# Refining a nanobody against ribosomal protein uL24, step by step

## The covered surface

The nanobody in this tutorial covers a mixed patch of the bacterial large ribosomal subunit protein uL24: a strand where positive, negative and nonpolar side chains alternate, and beside it a flexible, lysine-rich loop with small glycine and serine residues. All structures here are computer models, and each verdict on binding was inferred from those models, not measured. Whether any of these designs binds in reality is unknown.

Target sequence: MGKINIKKGDLVQVITGAKAERGGDRGKQGKVLRVFTESNRVLVEGINRVTKHTKVGQSQRGSKTGGIEIVEAPIHISNVALVDPSTKKTTRVGYRLETVERDGRERVTRVRFAKSSGKDLA

Starting nanobody sequence: QVQLVESGGGLVQAGGSLRLSCAASGFRSSGKYMWWYRQAPGKEREWVAAITSGSGGTWYADSVKGRFTISRDNAKNTVYLQMNSLKPEDTAVYYCNVTEMRGTPDGSDYWGQGTQVTVSA

The two are predicted to dock like this:
Amino acid sequence: MGKINIKKGDLVQVITGAKAERGGDRGKQGKVLRVFTESNRVLVEGINRVTKHTKVGQSQRGSKTGGIEIVEAPIHISNVALVDPSTKKTTRVGYRLETVERDGRERVTRVRFAKSSGKDLA
Amino acid sequence: QVQLVESGGGLVQAGGSLRLSCAASGFRSSGKYMWWYRQAPGKEREWVAAITSGSGGTWYADSVKGRFTISRDNAKNTVYLQMNSLKPEDTAVYYCNVTEMRGTPDGSDYWGQGTQVTVSA
């Protein structure tokens, strides 16, 4: 898809919402844990953390809250920008083709790179 | 010991051409990714061009794509940057850089001293 170029493992920065110094997420960076292509959302480590009440089963004993769990919730890709790990700054993504040899055969592979530094993105 | 020496810089009018060289010693450049960066006064270093360790893959910053060409001559252990259609905004000190890892600088980054390119209007 022309808009979504984010993969699991990418480093991203939140670019919307309240600033980190004011309790929000804007400016925070985190690793993409999962991509939800159907909804154009991503789950980002340490970002968009919400309170969830846990199931009563094993954790109900003695809990005045029934158990409180803090988890990351997905955010829309429009709220993040990809980060160049080498500079720690946001970057646009470029693509190049490389010919590699695998099992004695030449194969063309598409390599993502950070336009800010030219370095490969995993 | 690893050493990179850039040369070929100078003063040129807009629209002109220069060819920069980066002579490597203390290692074999053919096994490494080689890079060109530039830094204008008061600005952060920016990437310009890169070439792979062996398969002839090259890639460029958008600002120079179509105008600059990176190449290597492994017999001479040298990397080149052919700069055509130069613009005043190309004025900078140009540095070459080598990395041990594919496409990514690491703790074994080595830099040359740089060569000045000045493009007059």

Residues are counted sequentially along each chain, not by an antibody numbering scheme. On the target, the strand contributes Arg96, Leu97, Glu98, Thr99 and Val100, with Phe113 nearby, and the loop runs from Lys115 to Asp120. In the starting model, the nanobody's Trp35 (CDR1) lay against Gly118 and Lys119. Its Trp59 (CDR2) covered Arg96, Phe113 and Gly118 and hydrogen-bonded to the backbone of Gly118. From the framework, Trp47 covered Phe113 and the loop, while Glu44 and Asp62 formed salt bridges with Lys89 and Lys115.

## CDR2 beside the strand

Step 1 combined two mutations, glycine 57 to serine in CDR2 and asparagine 97 to histidine in CDR3. The pair is predicted to bind more tightly, and it became the working design. Gly57 had made no steady contact, whereas Ser57 hydrogen-bonded to the backbone of the target's Leu97. His97 only grazed Lys119. A likely reason is that serine offers a polar hydroxyl where glycine has no side chain, though the two mutations were not separated.

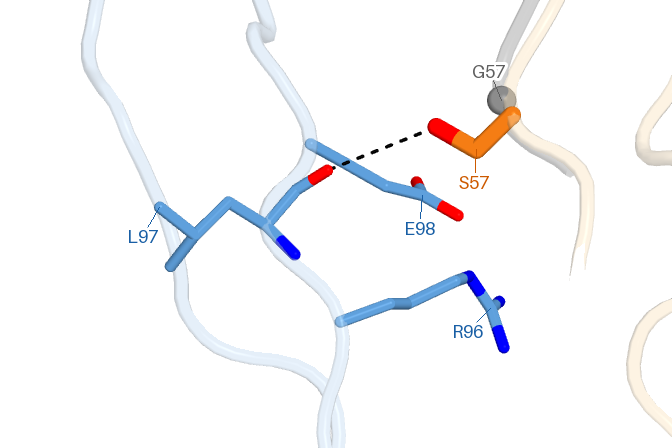
Close-up of glycine 57 to serine, with the old side chain in gray, the new one in orange and target residues Arg96, Leu97 and Glu98 in blue. The close-ups each come from a single predicted structure, whose polar contacts are dashed; the description keeps to bonds found in a majority of the models.

Step 2 brought four mutations: threonine 52 to proline, tryptophan 59 to tyrosine, threonine 99 to isoleucine and arginine 102 to glycine. Together they are predicted to be severely damaging, so the working design stayed as it was. The model could no longer place the binder reliably. At stake were Trp59's broad contact with Arg96, Phe113 and Gly118, and Arg102's salt bridges with Glu98 and Asp120. Thr52 had made only light contact and Thr99 none that lasted. The loss may reflect a smaller aromatic ring at 59 and a missing charge at 102, but the set cannot be untangled.

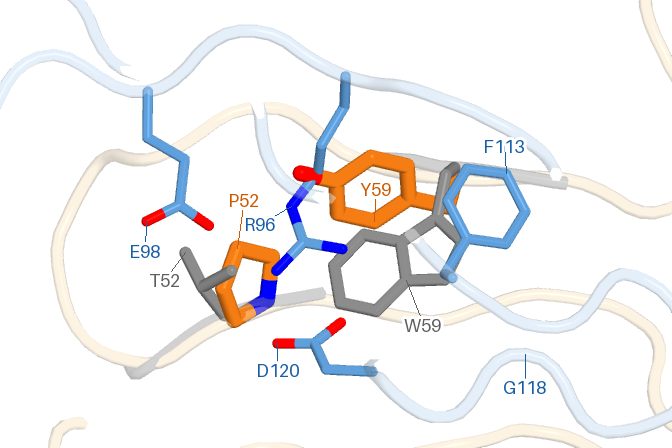
Close-up of tryptophan 59 to tyrosine and threonine 52 to proline, the variant laid onto the earlier design's pose, near target residues Arg96, Glu98, Phe113, Gly118 and Asp120.

Step 3 introduced threonine 52 to asparagine, serine 55 to leucine and methionine 101 to tyrosine. This variant outperforms its parent in silico, and all three mutations were carried forward. In CDR2, Leu55 now lay against target Glu98, where Ser55 had made no steady contact; Asn52 touched Glu98 lightly. Tyr101 in CDR3 had no lasting contact yet. Elsewhere, Ser57 and Tyr33 gained hydrogen bonds to Glu98 and Asp120, while the Glu44 salt bridge with Lys89 disappeared. Leucine's larger nonpolar surface probably helped at 55, but its share is not isolated.

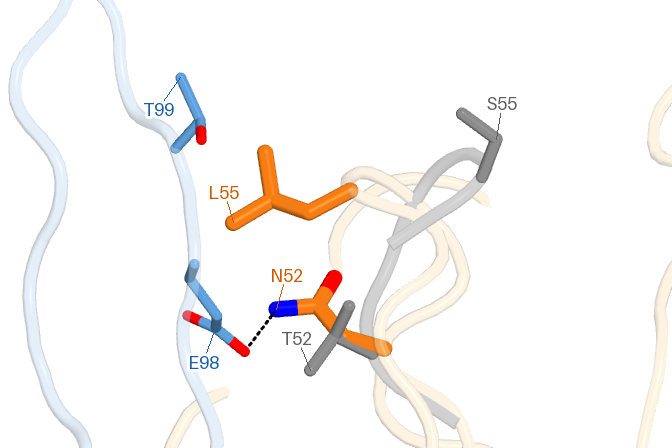
Close-up of serine 55 to leucine and threonine 52 to asparagine, the old binder laid onto the new pose, near target residues Glu98 and Thr99.

## The CDR3 loop and its CDR2 neighbors

Step 4 stayed within CDR3: threonine 99 to phenylalanine, glycine 103 to alanine and glycine 107 to serine. The trio is predicted to bind far more weakly and was not kept. The old contacts do not explain why, since only Gly103 came near the target, lightly at Lys119, and the new pose was too uncertain to interpret. One possibility is that replacing two glycines cost the loop flexibility.

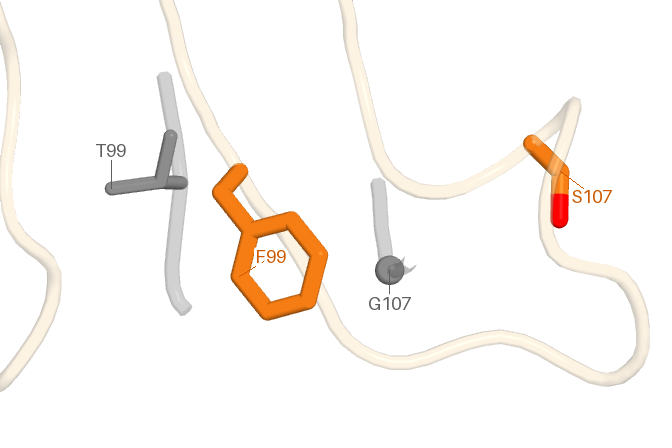
Close-up of threonine 99 to phenylalanine and glycine 107 to serine, the variant laid onto the earlier design's pose, with no target residue close enough to be drawn.

Step 5 returned to CDR2 with leucine 55 to asparagine and serine 57 to arginine. Predicted binding is greatly reduced, and the working design was retained. Leu55 had rested on target Glu98, and Ser57 had both touched and hydrogen-bonded to that residue; neither contact could be traced in a trustworthy pose afterward. Asparagine gives up leucine's nonpolar surface, and arginine brings a bulky positive charge near Arg96 as well as Glu98, which may have contributed.

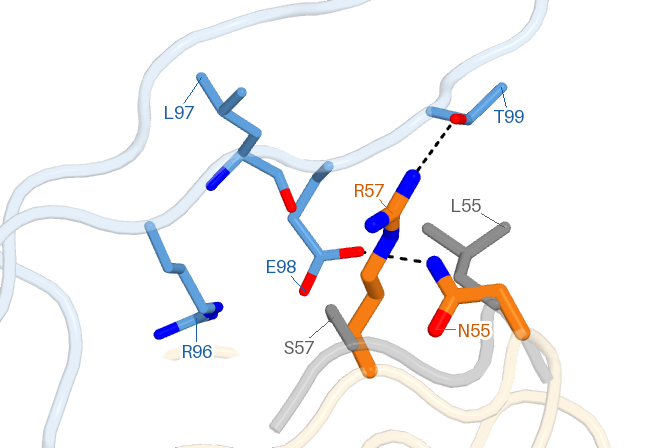
Close-up of serine 57 to arginine and leucine 55 to asparagine, near target residues Arg96, Leu97, Glu98 and Thr99.

Step 6 tested asparagine 52 to serine, serine 57 to alanine, glycine 103 to serine and proline 105 to serine. The combination strongly underperforms in silico, leaving the working design unchanged. Here the contacts could be followed. Ala57 only skimmed the strand, Ser52 touched Glu98 as lightly as Asn52 had, and positions 103 and 105 lost their faint contact with Lys119. Leu55 also came away from Glu98, and Tyr33 lost its bond to Asp120. Alanine has no polar group in its side chain to replace serine's hydrogen bond, a plausible part of the decline.

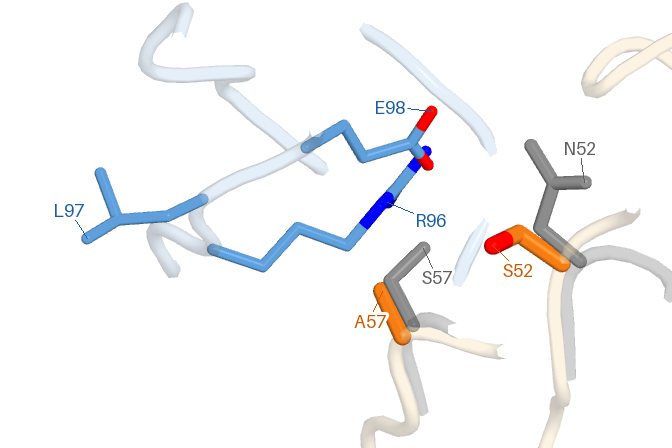
Close-up of serine 57 to alanine and asparagine 52 to serine, near target residues Arg96, Leu97 and Glu98.

Step 7 paired tryptophan 59 to glutamine with arginine 102 to asparagine. The result is expected to be a much weaker binder, so neither mutation was adopted. Trp59 had spanned Arg96, Phe113 and Gly118, and Arg102 had formed a salt bridge with Asp120. No dependable pose remained. Glutamine lacks an aromatic surface and asparagine lacks a charge, so both changes plausibly removed something useful.

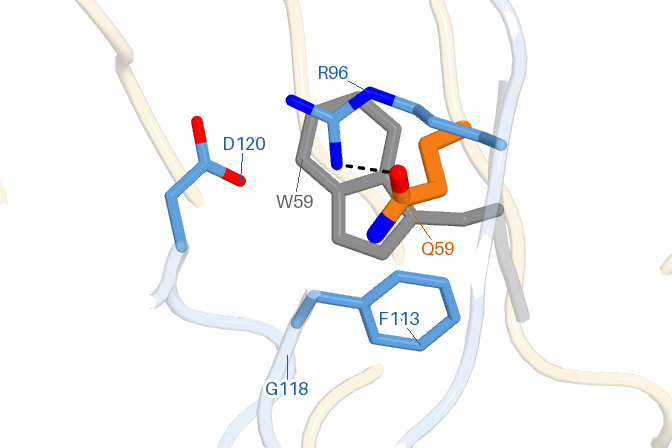
Close-up of tryptophan 59 to glutamine, near target residues Arg96, Phe113, Gly118 and Asp120.

## Aromatic side chains around the lysine-rich loop

Step 8 changed glycine 31 to proline and methionine 34 to glutamine in CDR1, and threonine 99 to phenylalanine and aspartate 106 to alanine in CDR3. Predicted binding is improved, and the four mutations joined the working design. Phe99 now lay against target Lys119, where Thr99 had made no steady contact; the other three sites still made none. Trp35 and Tyr37 gained hydrogen bonds to the backbones of Gly118 and Ser117, and the Glu44 salt bridge with Lys89 returned. Tyr33 lost its bond to Asp120. The broad ring at 99 may suit the long lysine side chain, but the benefit belongs to the set.

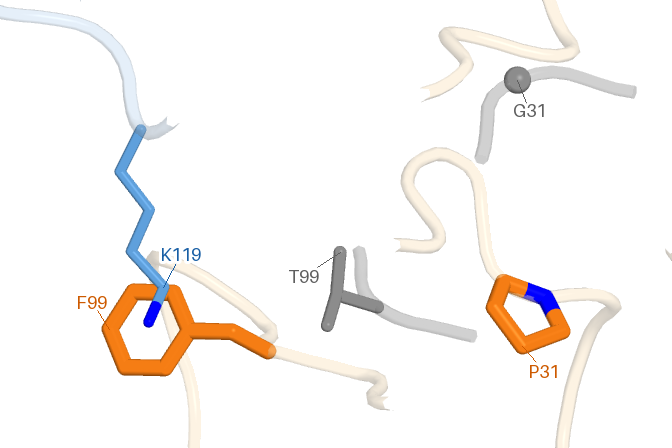
Close-up of threonine 99 to phenylalanine and glycine 31 to proline, near target residue Lys119.

Step 9 altered four contact positions: tyrosine 33 to phenylalanine, tryptophan 35 to leucine, serine 57 to arginine and phenylalanine 99 to methionine. This is predicted to be highly damaging, and the working design was kept. Trp35 had covered Gly118 and Lys119 while bonding to the Gly118 backbone, Ser57 had held Glu98, and Phe99 had covered Lys119. None of this survived in a credible model. Leucine cannot form tryptophan's side-chain hydrogen bond, which is one likely cost among several.

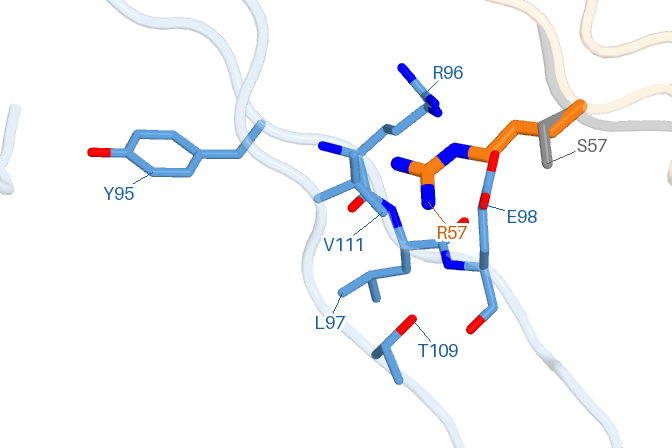
Close-up of serine 57 to arginine, the variant laid onto the earlier design's pose, near target residues including Arg96, Leu97 and Glu98.

Step 10 combined asparagine 52 to phenylalanine, phenylalanine 99 to threonine and tyrosine 101 to arginine. The variant is predicted to bind far more weakly and was set aside. Phe52 did gain contact with target Glu98, but the binder's Thr99 only brushed Lys119, and Arg101 lost the hydrogen bond Tyr101 had made to the backbone of Asp120. Trp35 lost its bond to Gly118 too, and Leu55 shifted from Glu98 to the target's Thr99. More contact at 52 apparently did not offset the losses around the loop.

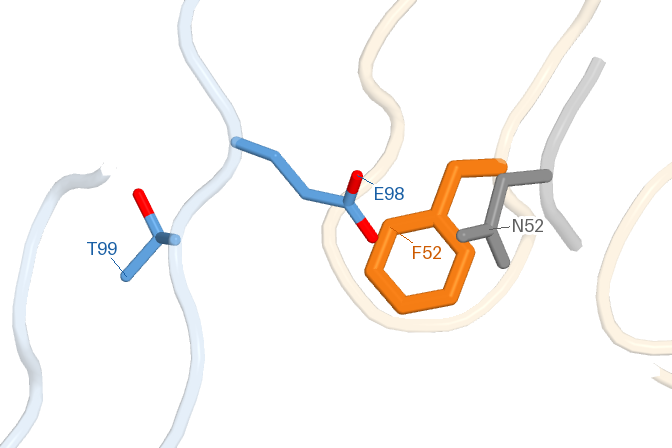
Close-up of asparagine 52 to phenylalanine, near target residues Glu98 and Thr99.

Step 11 made two mutations, tryptophan 35 to glutamine and tyrosine 101 to aspartate. In silico the pair underperforms by a wide margin, so the working design did not change. Trp35's cover over Gly118 and Lys119 and Tyr101's bond to the Asp120 backbone both vanished from any reliable pose. A negative side chain at 101 would sit near the negative Asp120, a probable source of repulsion, while glutamine gives up tryptophan's aromatic surface.

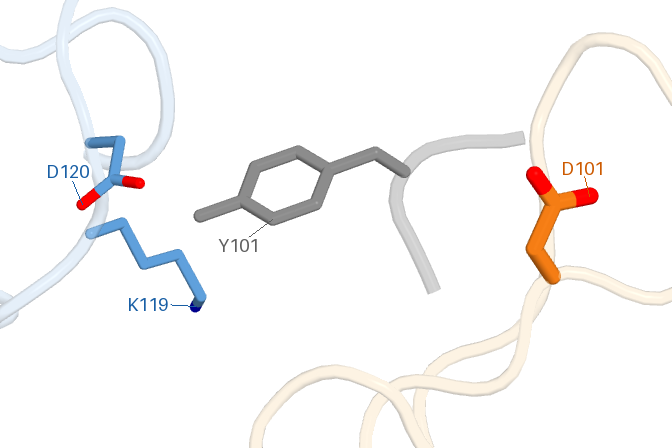
Close-up of tyrosine 101 to aspartate, the variant laid onto the earlier design's pose, near target residues Lys119 and Asp120.

Step 12 mutated serine 57 to valine, tryptophan 59 to arginine, phenylalanine 99 to arginine and tyrosine 101 to histidine. Predicted binding is sharply reduced, and nothing was carried forward. The replaced residues had engaged Glu98, Arg96 with Phe113, Lys119 and Asp120 respectively, and the model offered no firm placement for their successors. Like charges may be involved, since arginine at 59 would approach Arg96 and arginine at 99 would approach Lys119.

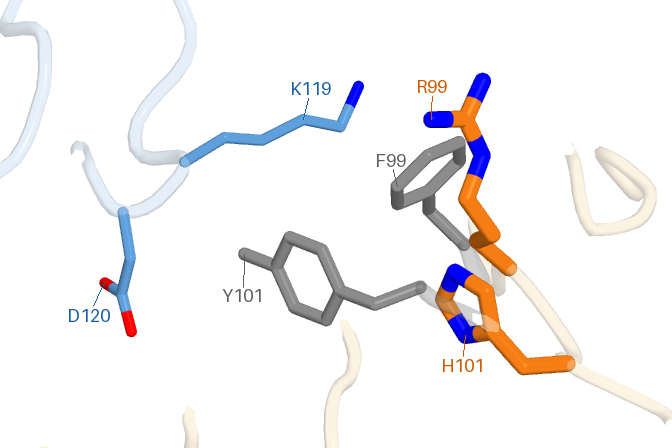
Close-up of tyrosine 101 to histidine and phenylalanine 99 to arginine, the variant laid onto the earlier design's pose, near target residues Lys119 and Asp120.

## Where the strand meets the glycine turn

Step 13 changed three CDR2 residues: alanine 50 to isoleucine, asparagine 52 to serine and leucine 55 to phenylalanine. The trio is predicted to be strongly damaging, and the working design remained in place. Ala50 had lightly touched Gly118, Asn52 had lightly touched Glu98, and Leu55 had covered Glu98 and Val100. The new arrangement was not modelled with confidence. Added bulk at 50 and 55 may have been hard to fit.

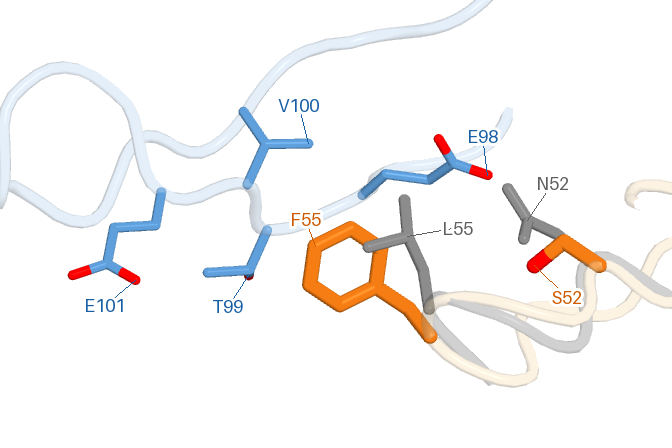
Close-up of leucine 55 to phenylalanine and asparagine 52 to serine, the variant laid onto the earlier design's pose, near target residues Glu98, Thr99, Val100 and Glu101.

Step 14 exchanged leucine 55 for phenylalanine and phenylalanine 99 for tryptophan. This version is expected to be a weaker binder, though not drastically so, and it was not kept. Trp99 still covered Lys119. Phe55 kept Val100 but moved from Glu98 toward the target's Thr99 and Glu101. The larger ring at 55 may have displaced a better-fitting leucine, but the contacts alone do not settle which mutation cost more.

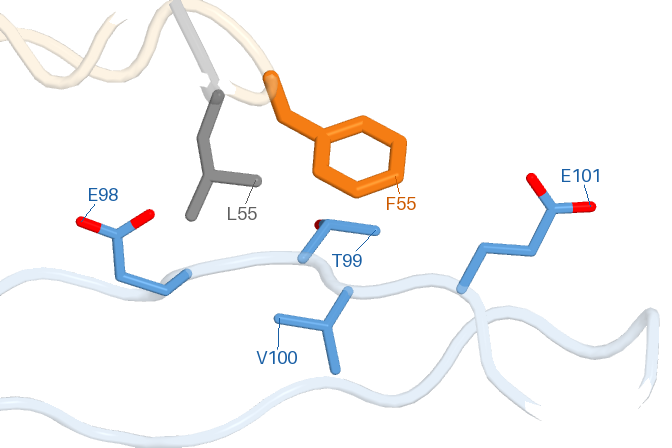
Close-up of leucine 55 to phenylalanine, near target residues Glu98, Thr99, Val100 and Glu101.

Step 15 tried tryptophan 35 to tyrosine, alanine 50 to proline, leucine 55 to isoleucine and serine 57 to threonine. Despite several conservative swaps, the set is predicted to bind far more weakly, and the working design held. Contacts with Gly118, Lys119, Glu98 and Val100 could no longer be assigned. Proline's rigidity at 50 is one suspect and tyrosine's smaller ring at 35 another, but nothing here separates them.

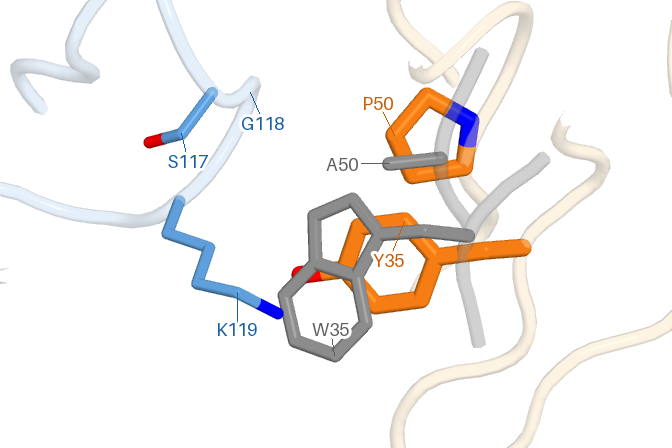
Close-up of tryptophan 35 to tyrosine and alanine 50 to proline, near target residues Ser117, Gly118 and Lys119.

Step 16 brought together tryptophan 35 to threonine, leucine 55 to arginine, serine 57 to arginine and histidine 97 to threonine. It is predicted to be severely damaging, and the working design was left untouched. Trp35's contacts with the loop, the Leu55 and Ser57 contacts with the strand, and a hydrogen bond from His97 to Lys119 all lost a dependable model. Two added positive charges near Arg96 and the loss of a large aromatic at 35 are plausible causes.

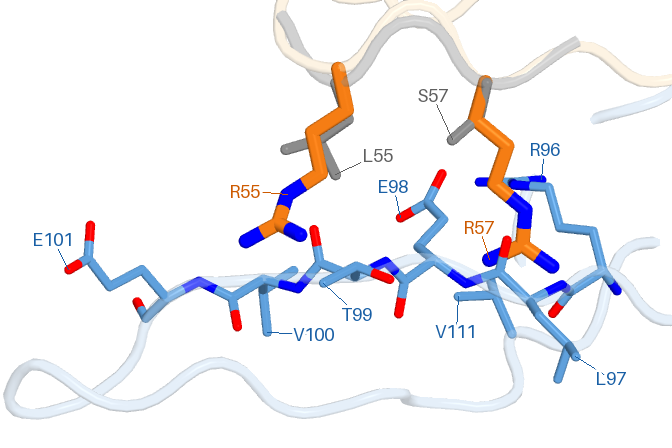
Close-up of leucine 55 to arginine and serine 57 to arginine, the variant laid onto the earlier design's pose, near target residues including Arg96, Glu98 and Val100.

The best design overall was therefore the one reached at step 8, with nine mutations from the start. It is predicted to bind far more tightly than the starting nanobody, although its modelled interface earns only moderate confidence.

Best design sequence: QVQLVESGGGLVQAGGSLRLSCAASGFRSSPKYQWWYRQAPGKEREWVAAINSGLGSTWYADSVKGRFTISRDNAKNTVYLQMNSLKPEDTAVYYCHVFEYRGTPAGSDYWGQGTQVTVSA

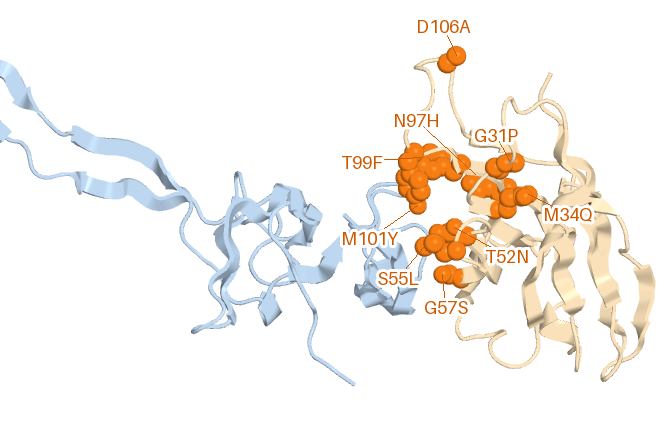
The whole final complex, with the target in pale blue, the binder in pale orange and the side chains that differ from the start as orange spheres.

## What this surface asks of a binder

The predictions favor large aromatic side chains around the glycine turn and Lys119. Tryptophan at 35 and 59 supplied broad contact plus hydrogen bonds to the Gly118 backbone, and every replacement tried at either position came with a large predicted loss, always alongside other mutations. Phenylalanine at 99 suited Lys119 in the best design, yet it also appeared in the failed step 4, so its value seems to depend on its surroundings. Tyrosine at 101 reached the Asp120 backbone, and arginine, aspartate and histidine there all belonged to losing sets.

Along the strand, the predictions favor a mid-sized nonpolar residue at 55, where leucine outlasted asparagine, phenylalanine, isoleucine and arginine, and a small polar one at 57. Serine did well at 57, but threonine, which also has a hydroxyl, sat in a losing set, so the hydroxyl alone may not be enough. Asparagine at 52 and histidine at 97 came through in winning sets, with weaker evidence for their individual roles. The framework's Glu44 and Asp62 pair sensibly with Lys89 and Lys115, and as neither was mutated, leaving them alone is the cautious choice.

What the predictions advise against is extra positive charge facing Arg96 or Lys119, notably arginine at 55, 57, 59 or 99, and shrinking the tryptophans. Because the mutations were tested in groups, these remain tendencies, best checked one mutation at a time.